# Binder substitutions at the surface of a phage tail assembly protein

The target is a phage tail assembly protein from Brevundimonas.

Target sequence: MTDAAPAPETDTAAVAQADTPSARKDRPTHDAGGRPIRWVDLDNPIVRGGKEIYEIYLRKPLGGALRGTNLNDLYKMDVNACSVVVPRISEPKIPQDEFLAMEPEDIASICGEVTGFLLTKQQKESAGLES

Starting minibinder sequence: SEAERRKRREERRERRRKAAIEFLKSSEEKTQAIESGKLSGEEEEKLIKQFLKEVIKLRNFLRKTRGN

A model of the two together, with the target as the first chain:
């Protein structure tokens, strides 16, 4: 079943992987417990256990994950409000202070997915957007 | 060529970074306007709806342009 072509995927990151989004099309859409997740590809890696990580996921926040924030702030992609929620839902966990120190493009990518979890189907449709 | 692919990747990353910075600055300005208390409830509601559209557009742009 395996395509025979290509085994030159040694970890020489500069070459074949540069213009390709990670092969994330096969990513699960739910965690093992059935909770929806959304994947985020980072422009700038985070480090865990000495390894650079370029992909994370966020679990759909339940009411407890939203404590200390309000929906209006999250709908606005308020970075401070997102910074309260992100540590509770990210895998790997990104502590609040580490999240606030990330580059703007990565903050925006993560906050956008948090907001995406919260938008109703009707809000997405009236804005002309997919879920 | 490899050099052209690297240049395109760097340009894409820079476009994503610039879009994020501009949105976050605009978000701060709109948030200050809402928190000022000078807007009517109707004006505030319209601004929040406009803000949601901008958030969604940015999110879709970032999703469409993701990759290293």
């Amino acid at each position: 079943m395996t395509d025979a072509a290509p085994a030159p995927e040694t970890d020489t990151a500069a070459v074949a992987q540069a213009d390709t989004p990670s092969a994330r099309k096969d990513r699960p859409t739910h965690d093992a417990g059935g909770r929806p997740i959304r994947w985020v590809d980072l422009d700038n890696p985070i480090v865990r256990g000495g390894k650079e990580i370029y992909e994370i996921y966020l679990r759909k926040p339940l009411g407890g994950a939203l404590r200390g924030t309000n929906l209006n702030d999250l709908y606005k992609m308020d970075v401070n409000a997102c910074s309260v929620v992100v540590p509770r839902i990210s895998e790997p966990k990104i502590p609040q202070d580490e999240f606030l120190a990330m580059e703007p493009e990565d903050i925006a990518s993560i906050c956008g997915e948090v907001t995406g979890f919260l938008l109703t189907k009707q809000q997405k449709e009236s804005a002309g957007l997919e879920s | 060529s490899e050099a052209e692919r690297r240049k395109r990747r760097e340009e894409r990353r820079e476009r994503r970074r610039k879009a994020a910075i501009e949105f976050l600055k605009s978000s701060e300005e709109k948030t200050q306007a809402i928190e000022s208390g000078k807007l009517s409830g109707e004006e505030e509601e319209k601004l929040i709806k406009q803000f949601l559209k901008e958030v969604i557009k940015l999110r879709n742009f970032l999703r469409k342009t993701r990759g290293n």

All structures and binding outcomes described here come from computation, not from measurement.

## The acidic patch and its neighbors

Trial 1. What does A20R do in the binder's first helix?

Prediction: It ranks far below the starting design, which is the reference until a variant outranks it. A20 rests against target P104 and E105, whereas the arginine variant cannot be placed reliably. Despite the acidic surroundings, there may be too little room for a long side chain.

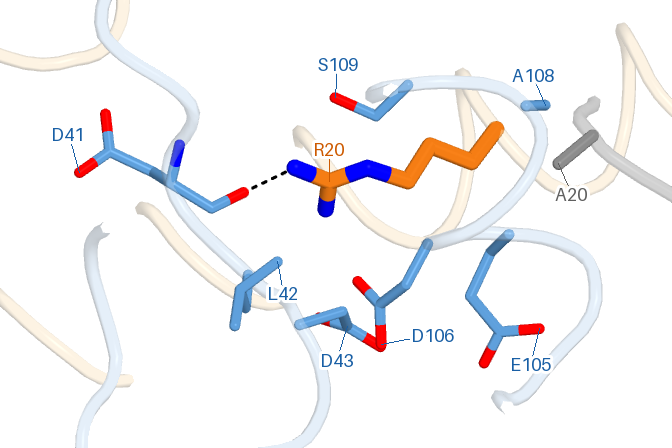
A20R near target E105, A108 and S109, with the old side chain gray, the new one orange and target residues blue. Each close-up shows one of several predicted models, with close polar atoms joined by dashes; only those that persist from model to model count as bonds in the text.

Trial 2. How does N60I, in the second helix, compare?

Prediction: Predicted affinity is essentially unchanged. Neither asparagine nor isoleucine keeps a consistent contact with the target, so the added hydrophobic surface probably goes unused.

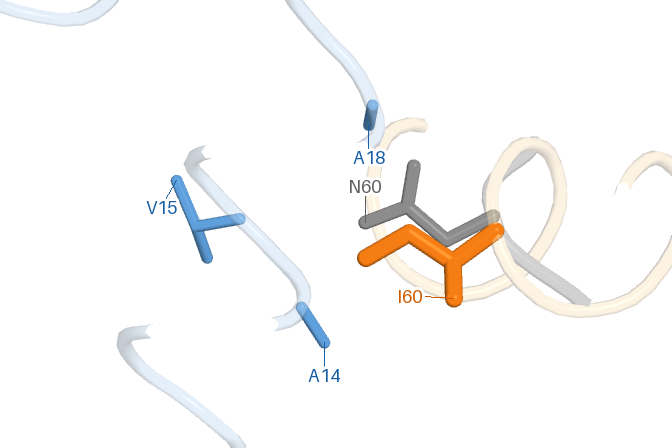
N60I with target A14, V15 and A18, the old binder overlaid on the new pose.

Trial 3. What happens when R16G removes a side chain from the first helix?

Prediction: Binding is predicted to weaken sharply. Binder R16 forms a salt bridge with target D43, and with glycine no dependable binding arrangement emerges. Losing that charge pair is a plausible cause.

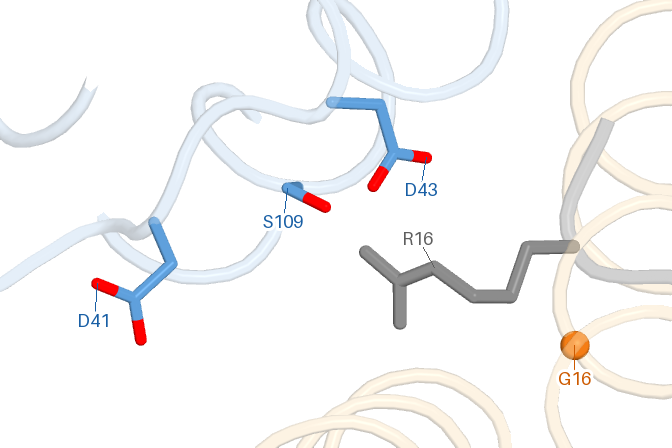
R16G beside target D41, D43 and S109.

Trial 4. How does an aromatic ring fare in the second helix, with L62F?

Prediction: The variant ranks about level with the reference. Leucine contacts target A108; phenylalanine lies against target E105 and S109 instead, and binder R17 picks up target P104. One set of contacts seems to substitute for the other.

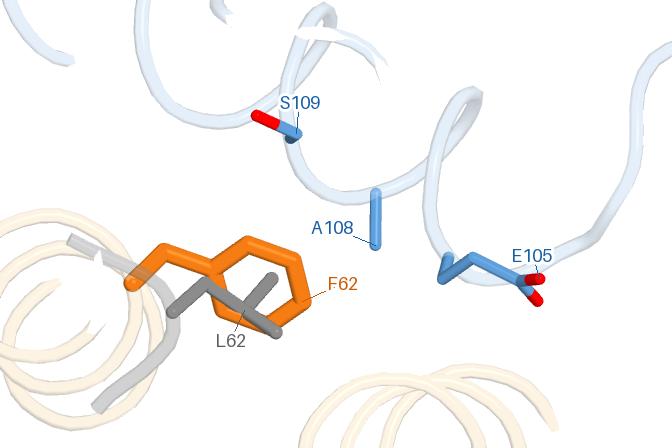
L62F with target E105, A108 and S109.

Trial 5. What follows from removing a second-helix charge with R59N?

Prediction: The predicted effect is neutral. Asparagine keeps the packing and backbone hydrogen bond with target G112, but gives up the contact with target G116 and the salt bridge to E113. It also removes a positive charge near target R38, which may offset those losses.

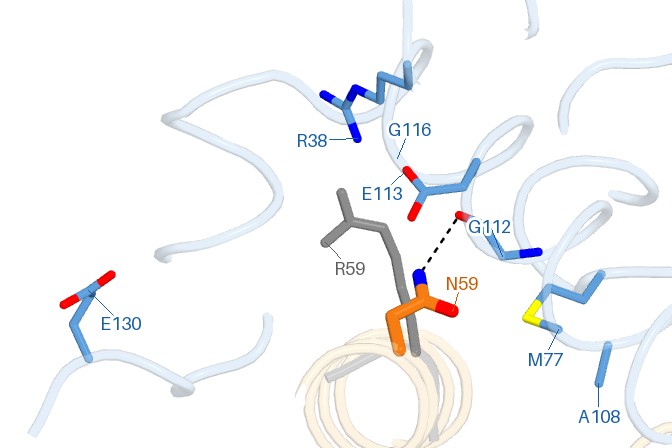
R59N among target R38, G112, E113 and G116.

Trial 6. What does a large aromatic side chain do in R16W?

Prediction: Predicted affinity decreases steeply, and the binder's placement becomes uncertain. Tryptophan offers ample surface but no charge, so bulk apparently cannot replace the salt bridge to target D43.

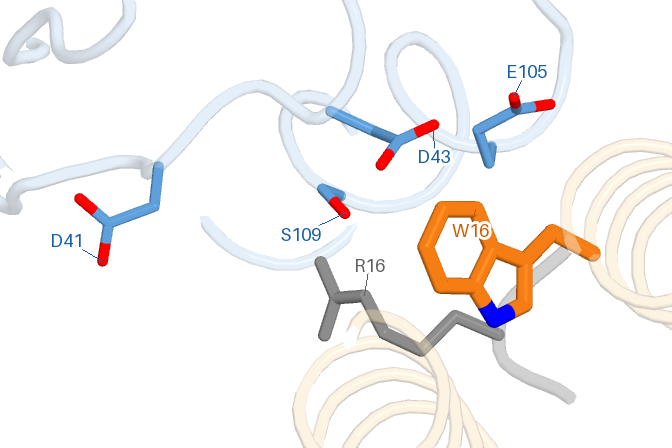
R16W near target D41, D43, E105 and S109.

Trial 7. And a polar side chain in the same place, R16Q?

Prediction: This too ranks far lower, with no reliable complex. Glutamine can donate hydrogen bonds, but is neutral and shorter than arginine. Together, the substitutions at binder position 16 suggest that a positive charge reaching target D43 is what matters.

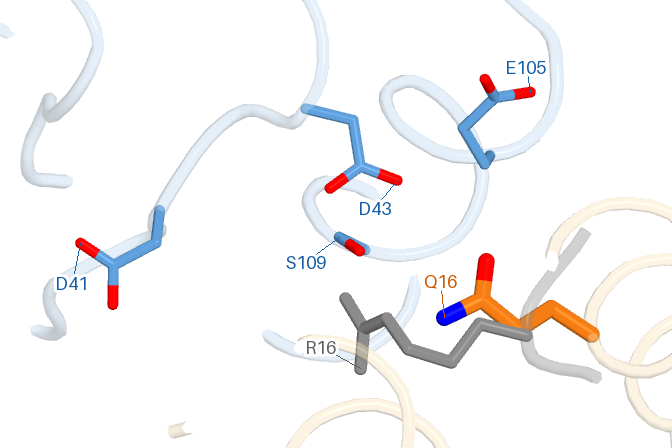
R16Q near target D41, D43, E105 and S109.

Trial 8. What comes of shortening a second-helix side chain with I56V?

Prediction: The ranking hardly moves. Isoleucine touches target L119, while valine meets target L129, apparently a fair hydrophobic exchange. Elsewhere, binder R17 gains contact with target P104, and binder E35 comes near the similarly charged target D73.

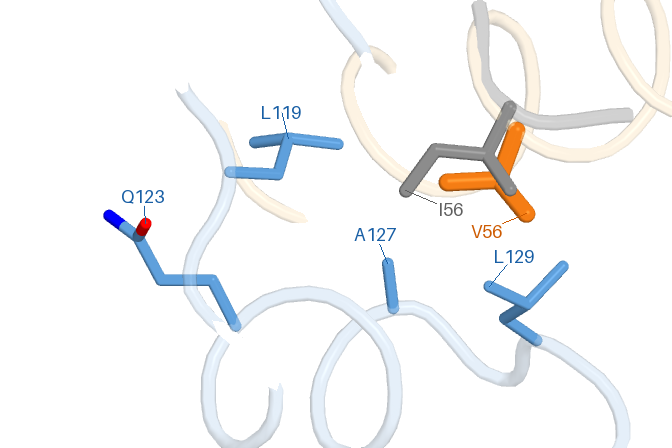
I56V with target L119, Q123, A127 and L129.

## The binder's tail and helical arginines

Trial 9. How does R66Q affect the loop at the binder's C-terminus?

Prediction: It is predicted to strengthen binding, and becomes the reference. The salt bridge to target D41 gives way to packing against that residue and a hydrogen bond to its backbone. Binder R16 also gains a hydrogen bond to target S109, and binder R63 settles against target E113. The shorter amide may suit the target strand at D41 and let the helices sit more snugly.

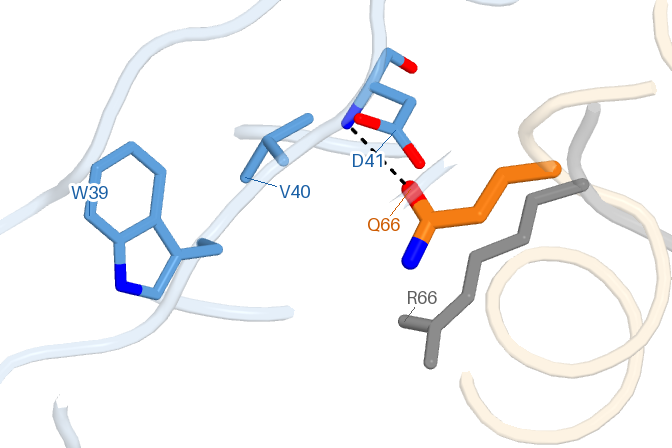
R66Q alongside target W39, V40 and D41.

Trial 10. With Q66 in place, what does R17V do in the first helix?

Prediction: The predicted effect is strongly negative. Binder R17 forms salt bridges with target E103 and E105 and lies against P104 and E105; the valine variant has no trustworthy placement. A short, neutral side chain presumably cannot serve this acidic site.

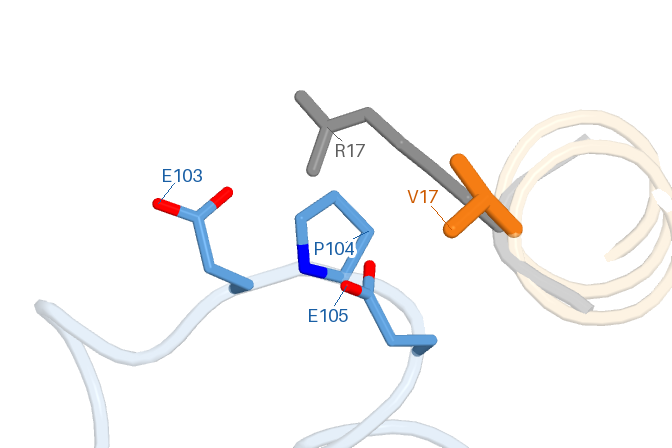
R17V facing target E103, P104 and E105.

Trial 11. What about adding a charge to the second helix with N60R?

Prediction: Predicted affinity stays about the same. Asparagine only grazes target L129, and arginine makes fuller contact with it. No salt bridge forms, and the extra packing seems to count for little.

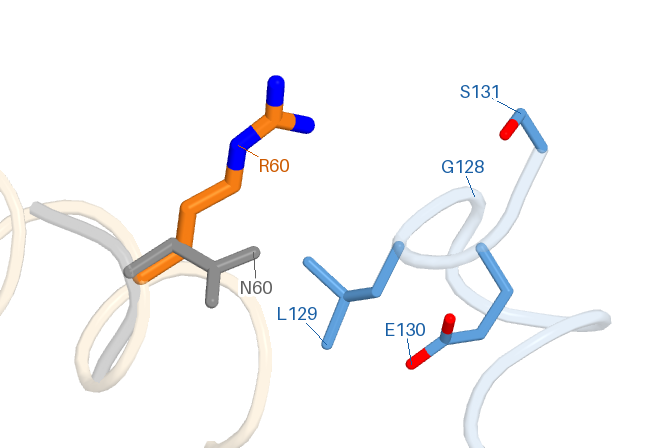
N60R near target G128, L129, E130 and S131.

Trial 12. Where does R59H rank?

Prediction: It ranks alongside the reference. Histidine touches target E113 without the salt bridge, loses target G116 and avoids the like-charge pairing with target R38. Arginine, asparagine and histidine all hydrogen-bond to the backbone of target G112, which may be why they fare alike.

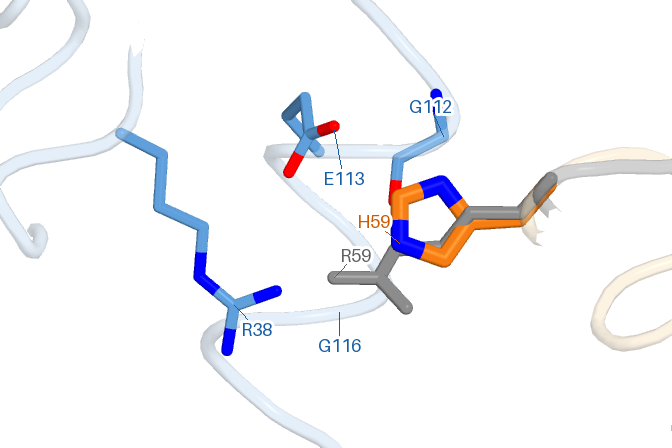
R59H among target R38, G112, E113 and G116.

## Around target M77 and D41

Trial 13. What happens with L24Y in the first helix?

Prediction: Predicted affinity increases greatly, and this variant, which retains Q66, is the new reference. Leucine scarcely reaches target V79 and P104. Tyrosine packs against target V79 and A108 and hydrogen-bonds to the backbone of M77, so its ring probably fills a hydrophobic space that leucine leaves open.

The binder also shifts. Its R13 loses a hydrogen bond to the backbone of target D43 and meets E105, its I56 moves from target L119 to Q123, and its L58 gains contact with target M77.

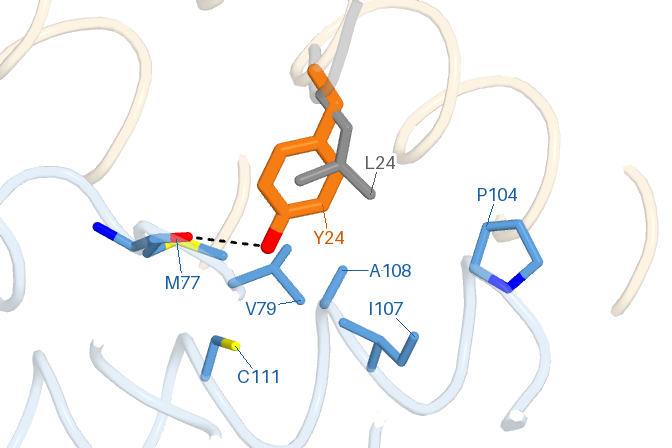
L24Y with target M77, V79, P104 and A108.

Trial 14. Does N68Q, at the tip of the binder's tail, make a difference?

Prediction: There is no appreciable change in rank. Asparagine only brushes target D41, L42 and Y54, and glutamine has no lasting contact, suggesting that this position contributes little.

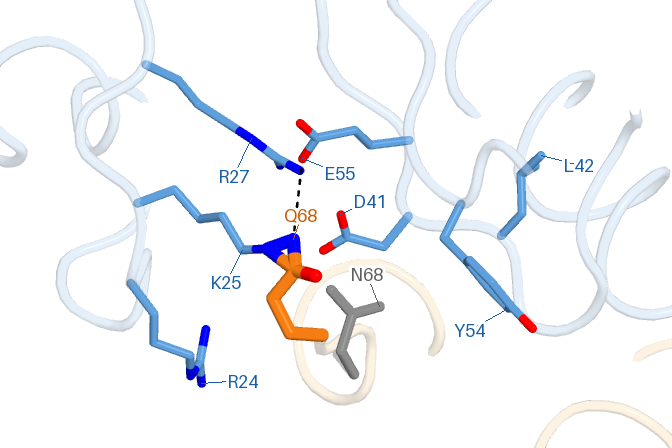
N68Q near target D41, L42 and Y54.

Trial 15. How does the tail respond to Q66F?

Prediction: Binding is predicted to weaken, so Q66 stays. Phenylalanine still lies against target D41 but loses the hydrogen bond to its backbone, while the binder's main chain bonds to target R24. Binder V55 and I56 gain contacts with target T115 and L119, respectively, and binder R59 loses one with target K124. Glutamine's bond to the strand may be its advantage over both phenylalanine and arginine.

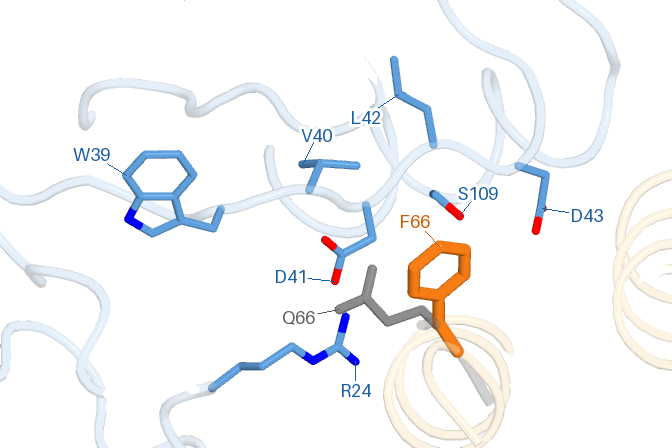
Q66F with target R24, W39, V40 and D41.

## The face spanning target K76 and A108

Trial 16. What results from F51M in the second helix?

Prediction: The variant ranks higher, and M51 joins Y24 and Q66 in the reference. Both side chains rest on target K76, but with methionine present, binder T31 gains a hydrogen bond to that lysine. A flexible chain may accommodate the lysine better than a rigid ring does.

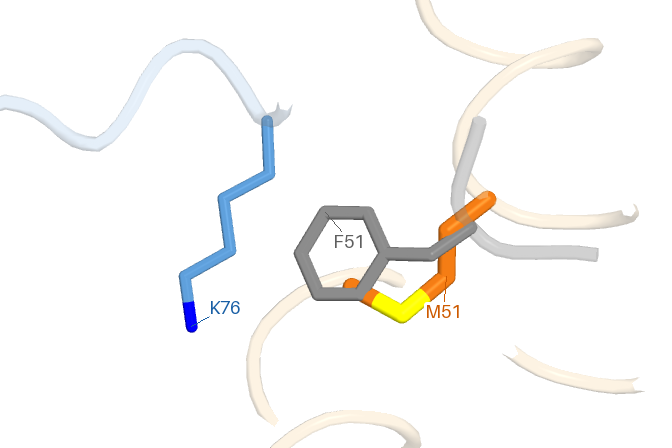
F51M beside target K76.

Trial 17. How does a smaller side chain fare in L62V?

Prediction: The predicted effect is negative. Contact moves from target A108 to S109. Across the binder, R13 loses its packing against target E105, and R16 loses both its packing against target D43 and its hydrogen bond to S109. Since phenylalanine is tolerated here, valine may be too small to support the neighboring contacts.

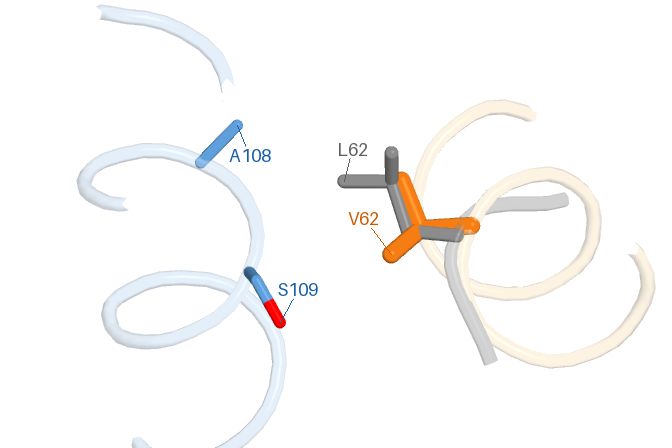
L62V with target A108 and S109.

Trial 18. What does the same substitution do one helical turn away, as L58V?

Prediction: Predicted affinity holds steady, and leucine is retained. Leucine only skims target M77 and A108, while valine sits against M77. This lightly engaged position seems less sensitive to size.

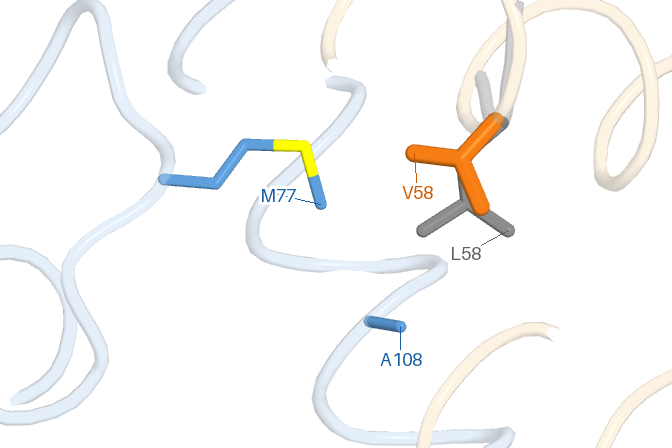
L58V with target M77 and A108.

Trial 19. What happens when Y24F removes the tyrosine hydroxyl?

Prediction: The two designs rank about equally, so tyrosine stays. Phenylalanine loses the hydrogen bond and packing with target M77, keeps target V79 and A108, and adds I107. This suggests that the large gain over leucine comes mainly from the aromatic ring.

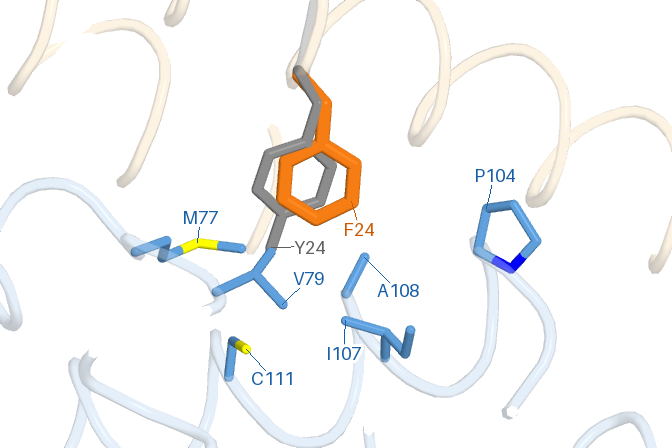
Y24F among target M77, V79, I107 and A108.

## The interface as a whole

The best design carries L24Y/F51M/R66Q and ranks far above the start, with a confidently predicted interface.

Final sequence: SEAERRKRREERRERRRKAAIEFYKSSEEKTQAIESGKLSGEEEEKLIKQMLKEVIKLRNFLRKTQGN

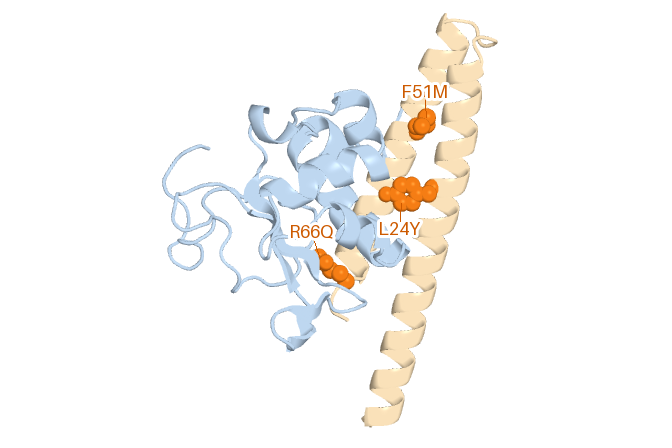
The final complex, with the target pale blue, the binder pale orange and side chains that differ from the start as orange spheres.

The predictions favor arginines at binder positions 16 and 17, the first paired with target D43 and the second with target E103 and E105. Next to them, position 20 is best kept small where it meets target P104. An aromatic ring at binder position 24, against target V79 and A108, gives the largest predicted gain, and its hydroxyl appears optional.

Along the binder's second helix and tail, they favor methionine at 51 beside target K76, leucine or phenylalanine at 62, and glutamine at 66 to bond with the backbone of target D41. Binder position 59 accepts several side chains that hydrogen-bond to target G112, while positions 56, 58, 60 and 68 tolerate the substitutions tried. The changes to avoid, because they are predicted to weaken binding, are removing the charge at 16 or 17, crowding 20 with arginine, shrinking 62 to valine and putting phenylalanine at 66.